# A nanobody against bleomycin resistance protein

The binder, a nanobody, covers a patch of bleomycin resistance protein made largely of loops, where hydrophobic side chains lie among charged ones and backbone groups are open to hydrogen bonding. All structures and binding outcomes here come from computation, with nothing measured in the laboratory.

Target sequence: MKFNALIPELSVKDIKKSKWFYIEIIGFQLEYERTDDKFAFLSLNGAQIMIEEVNGFWNTGVLEYPFGRGINFQILTNDIQPIVERLIQNEFLLFREPTVNEYKSKHNLIKELEFLVQDPDGYLLRFSQESSS

Starting binder: EVQLVESGGRLVRTGGSLRLSCAASGRTDGVNAVGWFRQAPGKEREVVAAIQWNGGSTWHADFVKGRFTISRDNAKNTVYLQMNSLKPEDTAVYYCAAINGPSLKESYFDYWGQGTQVTVSS

Computed backbone of the complex, before any changes:
Amino acid sequence: MKFNALIPELSVKDIKKSKWFYIEIIGFQLEYERTDDKFAFLSLNGAQIMIEEVNGFWNTGVLEYPFGRGINFQILTNDIQPIVERLIQNEFLLFREPTVNEYKSKHNLIKELEFLVQDPDGYLLRFSQESSS
Amino acid sequence: EVQLVESGGRLVRTGGSLRLSCAASGRTDGVNAVGWFRQAPGKEREVVAAIQWNGGSTWHADFVKGRFTISRDNAKNTVYLQMNSLKPEDTAVYYCAAINGPSLKESYFDYWGQGTQVTVSS
């Protein structure tokens, strides 16, 4: 497996609940795990994240919901709709509804359809697909 | 800790409309979402609608879609439930509740109001 140059590691309150959320609800692939360390390495469409149950080692301050304040993780995907449907069916409230956003890049106007949802610990996820007409 | 106070429940006729209010006070900085639940006599409490405090996303149960609308007034720290086309089966005590988390399961709601009675007559 090739590691990305940047791989966020998220401290989580309950590794089982987080694994279920990321794998079954969102659709991440479990690449490997270290069960004794309550740790999992996850991927989705080339995006890579690690989750590990809180053990104090990475605490830069008191951890209090929502975790990851001030950060969002943009995760590009081909189609956000199946993810949104699974979230709604499992009674999760989105942070923001699917919306078309426009960004100016150096040479182009980029349109993205995206929605936001918090994971069980409050980490803000932003799932984006390139919008097509 | 956050305090939630519901108001607006009363007797209305079938087909009528009613707006419930949920005023939030105290430590609201930790509140992620506010939801409305209802409990009819002899039934389990069920989620009706919810709204994300900061991002504004809403959720409505299938049995109220098109009839009930949740909204908020940020200036008043108040969440509303507009109930239209009321039916006798909507008769219940309606509760406002607040949660730190994305799940709408009842066990994740930490703060509850006292409830307000809505009665819909034939």

Numbering runs sequentially along each chain, without an antibody scheme. At the start, the binder's CDR2 loop lies along target residues Leu93 to Glu97. CDR3 pairs its backbone with target Glu91 and Leu93, while binder Asn32 and Asn100 rest against target Tyr65. Every mutation is in the binder, and each variant is compared with the template, the best design so far.

## The target's central loop and its neighbours

Problem: Is the Pro102Trp variant a better binder than the template?

Solution: No, it is predicted to be poorer. In CDR3, Pro102 nestles against target Phe92, Asp119 and Pro120 and pairs its backbone with target Leu93. With tryptophan, the binder cannot be placed reliably. The large indole may not fit where the compact proline sits.

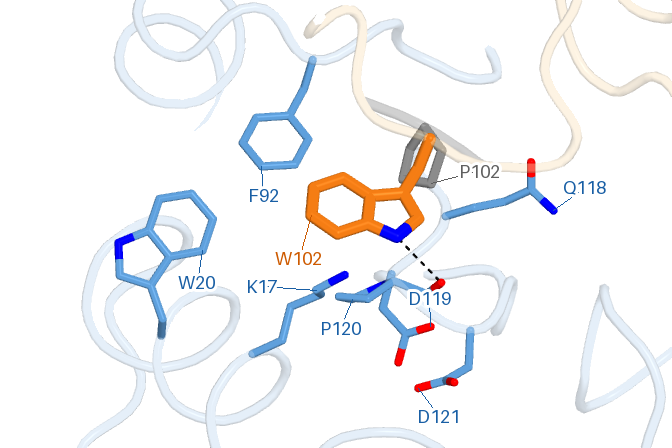
Pro102Trp, with the old side chain gray, the new one orange and target residues, including Phe92, Asp119 and Pro120, blue. Each close-up shows one of several predicted models, with close polar atoms joined by dashes; the text counts only contacts that most of the models share.

Problem: Does Ser103Tyr make this a weaker binder?

Solution: Not weaker; far stronger, in fact, by prediction. Ser103 in CDR3 only grazes target Glu91 and Phe92, whereas tyrosine lies against target Trp20 and Phe92, plausibly covering aromatic surface that serine cannot reach. Binder Trp59 gains contacts with target Ile88 and Glu91, and binder Tyr108 with target Lys17, although binder Asn54 and Ser57 lose some packing. This variant becomes the template.

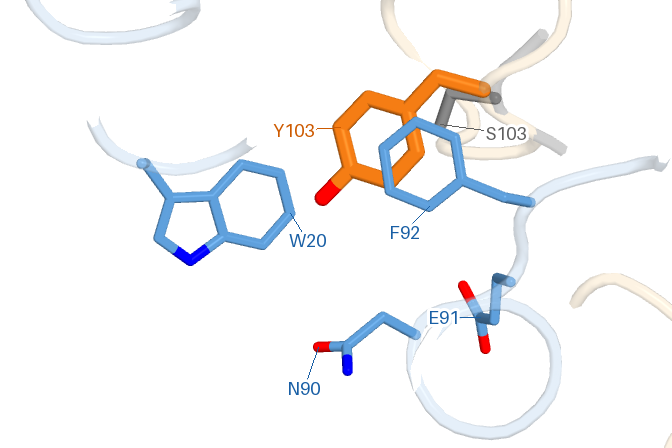
Ser103Tyr beside target Trp20, Glu91 and Phe92.

Problem: Before Ser57Asn goes on an order sheet, does it hurt binding?

Solution: Yes, predicted binding suffers greatly. Ser57 in CDR2 hydrogen-bonds to the backbone of target Leu94. Asparagine keeps that bond and also reaches the backbone of target Phe95, but binder Thr58 loses its backbone bond to target Glu97. The longer side chain may displace its neighbour. Serine stays.

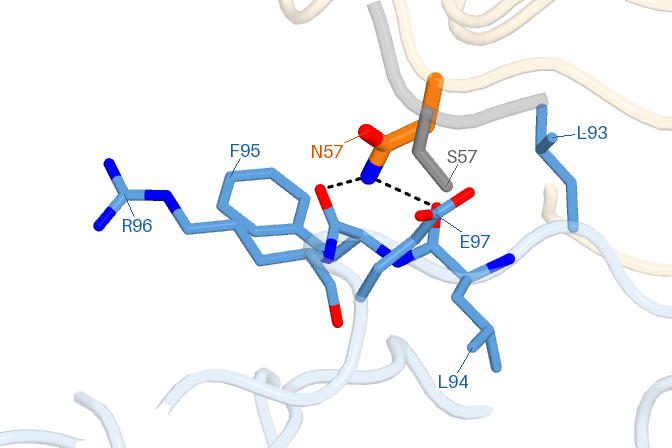
Ser57Asn along the target stretch from Leu93 to Glu97.

## Around the target's Tyr65 and Lys17

Problem: Could Gly101Asn weaken the interaction?

Solution: Yes, it is expected to weaken it sharply. Gly101 in CDR3 brushes target Tyr65, and asparagine adds only a faint touch on target Pro120. Despite gains elsewhere, including a hydrogen bond from binder Asn32 to target Tyr65, binder Trp59 and Tyr108 lose contacts with target Ile88 and Lys17, respectively. Glycine may permit a loop shape that suits the wider interface, and it is kept.

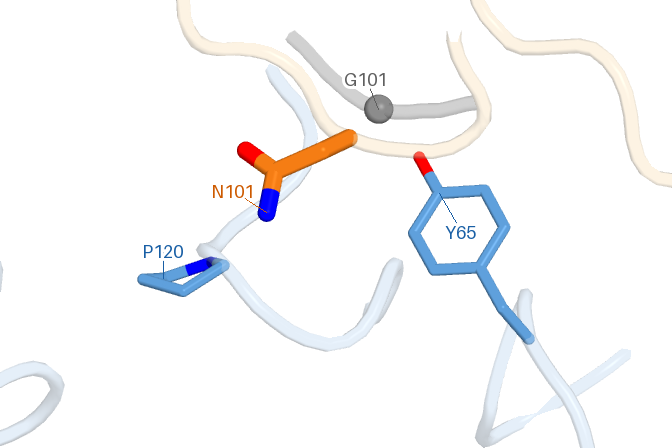
Gly101Asn near target Tyr65 and Pro120.

Problem: Tyr108Trp: good idea or bad idea for binding?

Solution: Bad idea; computed binding drops. Tyr108 in CDR3 both leans on target Lys17 and hydrogen-bonds to it. Tryptophan keeps the packing and extends it to target Pro120, but that hydrogen bond disappears, as does the one between binder Thr58 and target Glu97. The tyrosine hydroxyl may be worth more here than a larger ring.

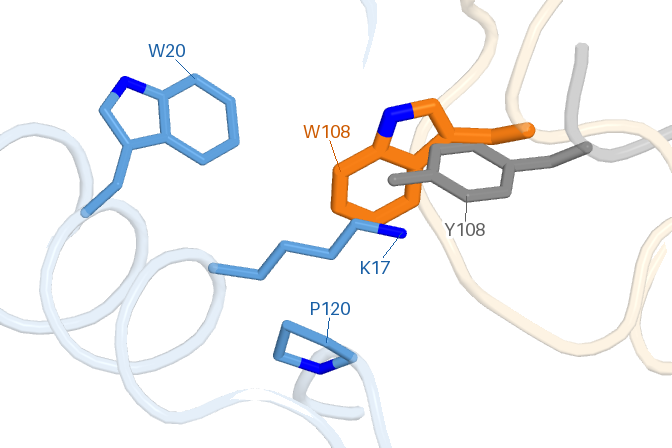
Tyr108Trp with target Lys17, Trp20 and Pro120.

Problem: Does the Asn32Leu variant bind better than the template?

Solution: No, they are predicted to be on par. In the template, Asn32 of CDR1 scarcely reaches target Gln118, and leucine only skims target Tyr65 and Gln118. Binder Gln52 gains a hydrogen bond to the backbone of target Phe95, with no net benefit. Leucine probably buries too little surface to matter, and the template is unchanged.

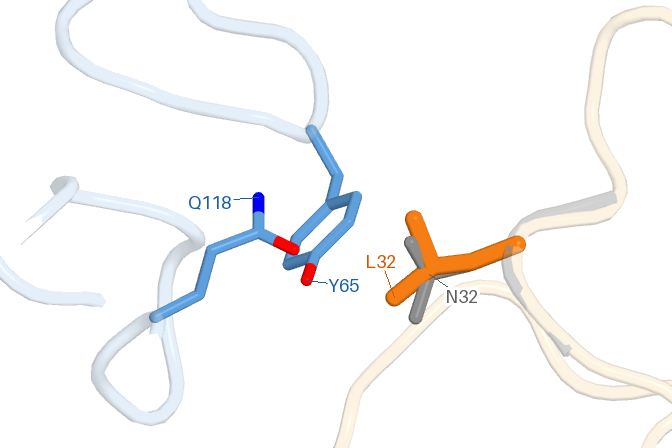
Asn32Leu near target Tyr65 and Gln118.

Problem: Might Asn100Tyr make the nanobody a weaker binder?

Solution: Yes, a much weaker one, as modelled. Asn100 in CDR3 rests on target Tyr65. The tyrosine variant has no dependable binding arrangement, so its contacts cannot explain the loss. Crowding by the ring is one possibility.

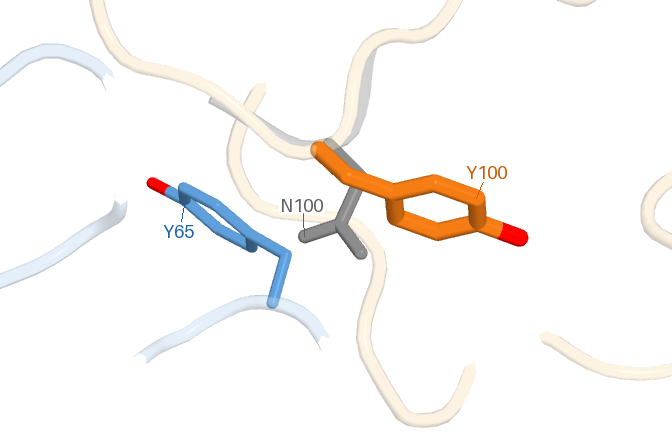
Asn100Tyr next to target Tyr65.

Problem: Would Gly30Ser hurt binding to the target?

Solution: No, it is predicted to be essentially neutral. Neither glycine nor serine at this CDR1 position keeps a lasting contact with the target, so the added hydroxyl presumably has little to contribute. The mutation is not carried forward.

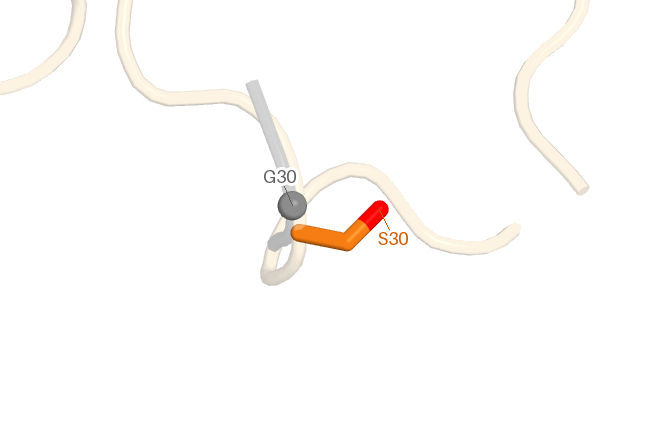
Gly30Ser, with no target residue close enough to be drawn.

Problem: Could Asn100Phe weaken the hold on the target?

Solution: Yes, the predicted weakening is large. Like asparagine, phenylalanine sits against target Tyr65, and its backbone even adds a hydrogen bond to that residue. These contacts do not account for the result. Taken with the tyrosine variant, it suggests that this position tolerates aromatic bulk poorly.

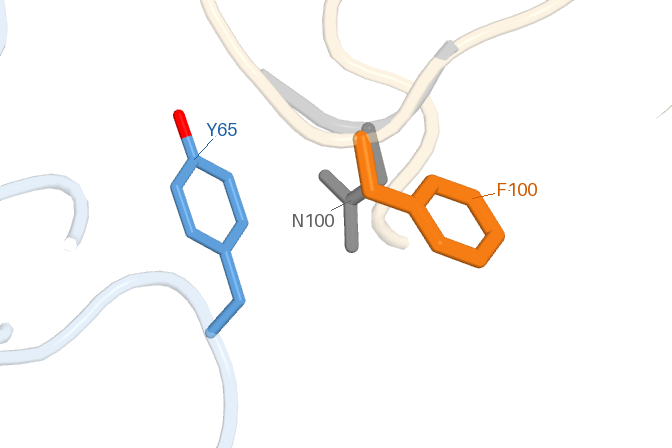
Asn100Phe next to target Tyr65.

## Along the target's Glu91 to Arg96

Problem: Is Gly55Thr a good or a bad idea for binding?

Solution: A good idea; predicted affinity rises. Gly55 in CDR2 has no consistent target contact. Threonine hydrogen-bonds to the backbone of target Phe95 and fits against target Phe95 and Arg96. Its hydroxyl and methyl groups seem to suit a spot offering both exposed backbone and nonpolar surface. The backbone of binder Gly101 also gains a bond to target Tyr65. The mutation joins Ser103Tyr in the template.

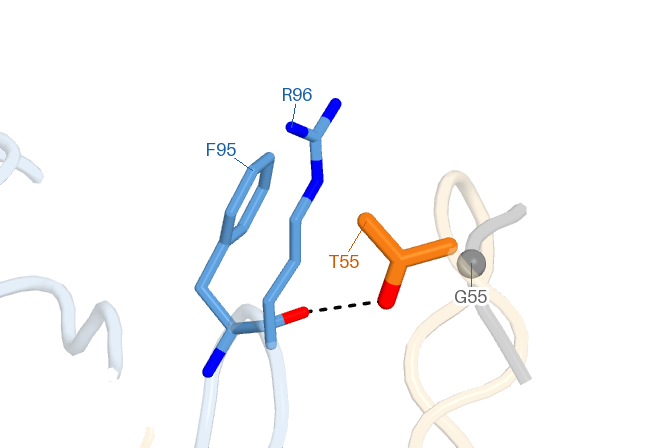
Gly55Thr beside target Phe95 and Arg96.

Problem: Is the Ala50Tyr variant a better binder than this template?

Solution: No, it is predicted to be far poorer. Ala50 in CDR2 only just meets target Leu93, and with tyrosine no trustworthy complex emerges. A light contact need not mean spare room: the ring may collide with the target or the binder's own loops.

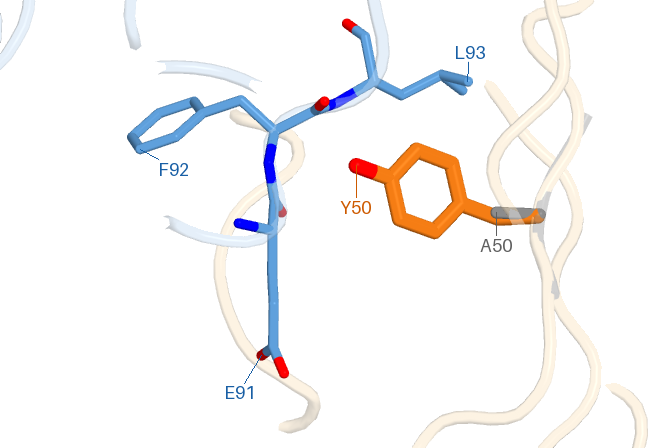
The Ala50Tyr variant laid onto the earlier design's pose, with target Glu91, Phe92 and Leu93.

Problem: Does Leu104Tyr make for a weaker binder?

Solution: Yes, much weaker by prediction. Leu104 in CDR3 pairs its backbone with target Glu91 and lies against target Glu91 and Leu93. Tyrosine retains these contacts, adds target Phe92 and hydrogen-bonds to the backbone of target Ile88. Binder Trp59, however, loses its own bond to Ile88 and its packing there and on Glu91. Tyrosine seems to push aside a valuable neighbour, and a new salt bridge between binder Arg27 and target Glu64 does not rescue the variant.

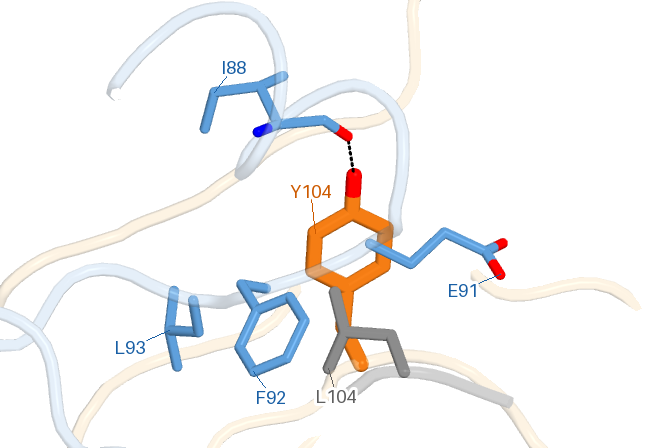
Leu104Tyr among target Ile88, Glu91, Phe92 and Leu93.

Problem: Before Ala50Val is ordered, does it harm binding?

Solution: Yes, modelled binding suffers badly. Alanine's slight contact with target Leu93 gives way to a complex too uncertain to interpret. Since even valine fares poorly, the position probably has little space beyond a methyl group. Alanine stays.

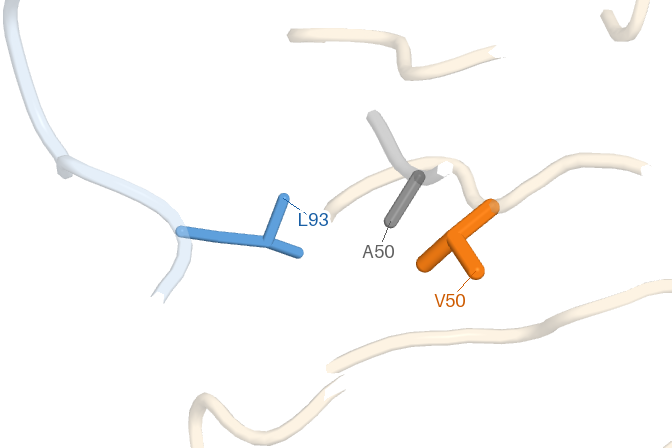
Ala50Val near target Leu93.

Problem: Could Gln52Asn weaken the interaction?

Solution: Unlikely; it is expected to stay similar. Gln52 in CDR2 contacts target Leu93 and Phe95, while the shorter asparagine reaches only Leu93. The missing contact appears dispensable, perhaps because binder Thr55 also covers target Phe95. The template keeps glutamine.

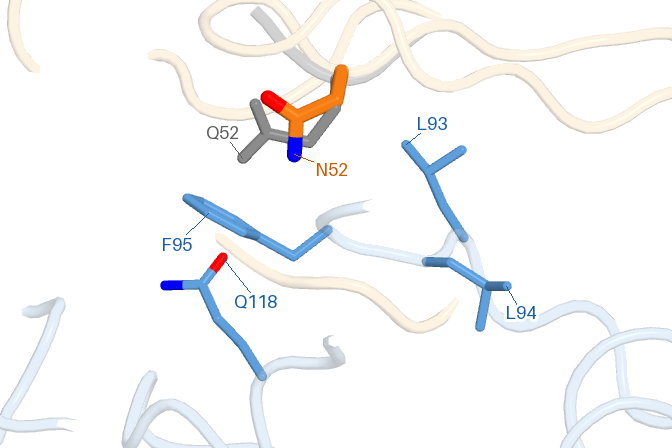
Gln52Asn with target Leu93, Leu94, Phe95 and Gln118.

## CDR3 and the surface it faces

Problem: Pro102Asn: good or bad for binding?

Solution: Good; computed affinity goes up. Asparagine gives up proline's packing against target Phe92 and Asp119 but preserves the backbone pairing with target Leu93. It also settles against Leu93 and hydrogen-bonds to the backbones of target Leu93 and Gln118. A small amide can satisfy polar groups that proline's ring cannot, which may explain the gain. Binder Asn32 picks up a bond to target Gln118, while binder Gly101 loses its bond to target Tyr65. This variant becomes the template.

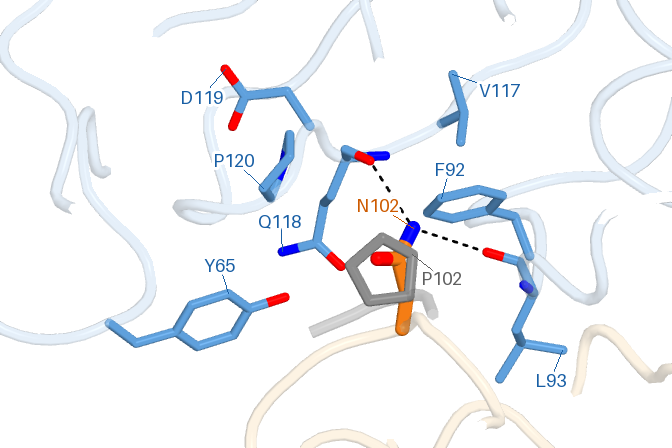
Pro102Asn amid target Phe92, Leu93, Gln118 and Asp119.

Problem: Is the Lys105Arg variant better than the template?

Solution: No, their predicted binding is level. Lys105 in CDR3 forms a salt bridge with target Glu91, which arginine hardly touches. The bridge may be worth little, as is common where water competes for charged groups. Lysine remains.

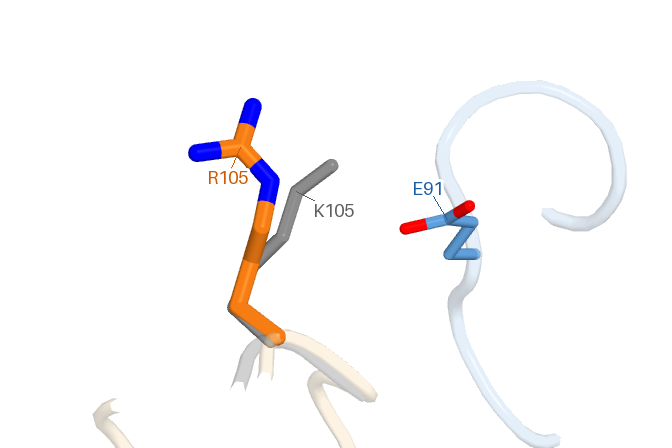
Lys105Arg near target Glu91.

Problem: Might Asn100Asp leave the binder weaker?

Solution: Not weaker, just equivalent in the prediction. Aspartate rests on target Tyr65 as asparagine does. The two are nearly the same shape, so, given the aromatic variants, size seems to matter more here than charge. Asparagine is retained.

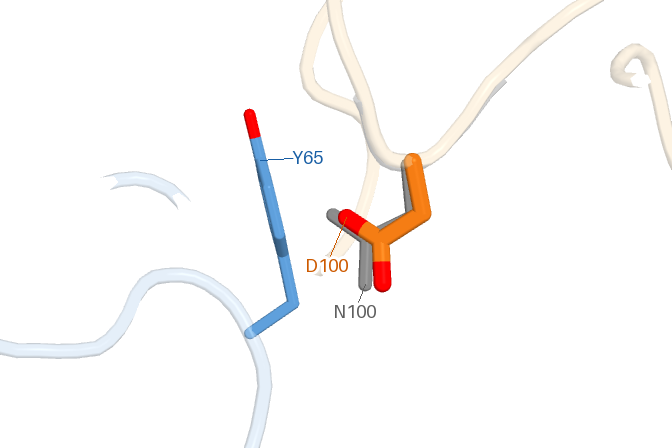
Asn100Asp next to target Tyr65.

## The whole interface

The best design of the series carries Gly55Thr + Pro102Asn + Ser103Tyr. It is predicted to bind far better than the start, with a confidently modelled interface.

Final binder: EVQLVESGGRLVRTGGSLRLSCAASGRTDGVNAVGWFRQAPGKEREVVAAIQWNTGSTWHADFVKGRFTISRDNAKNTVYLQMNSLKPEDTAVYYCAAINGNYLKESYFDYWGQGTQVTVSS

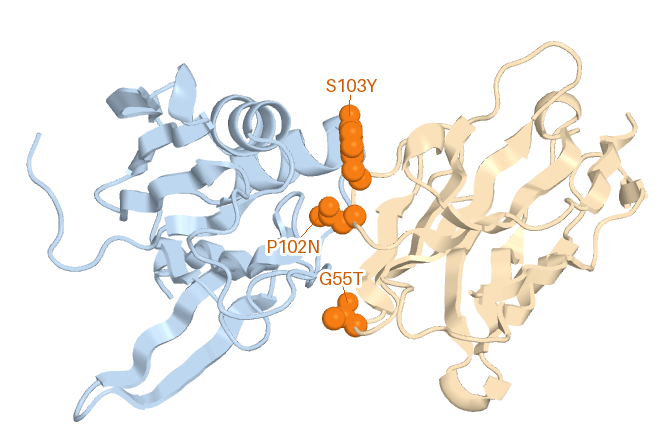
The whole final complex, with the target pale blue, the binder pale orange and the side chains of Gly55Thr + Pro102Asn + Ser103Tyr as orange spheres.

The predictions favor a binder that follows the backbone of the target's Glu91 to Glu97 loop with small polar side chains. Binder Thr55 bonds to target Phe95, binder Ser57 to target Leu94, and binder Asn102 to target Leu93 and nearby Gln118. Larger groups suit the flanks: binder Tyr103 against target Trp20 and Phe92, binder Leu104 against target Glu91 and Leu93, and binder Tyr108, with its hydroxyl, at target Lys17. The contacts of binder Thr58 and Trp59 also look worth protecting, since their loss accompanies several poorer variants, though neither residue is mutated directly.

The substitutions tried at binder positions 30, 32, 52 and 105 make little predicted difference. Elsewhere in the binder, the predictions favor alanine at 50, glycine at 101 and asparagine or aspartate at 100. They disfavor asparagine at 57, tryptophan at 108 and aromatic bulk at 100, 102 or 104, and they warn against gaining a contact at the expense of a neighbour's.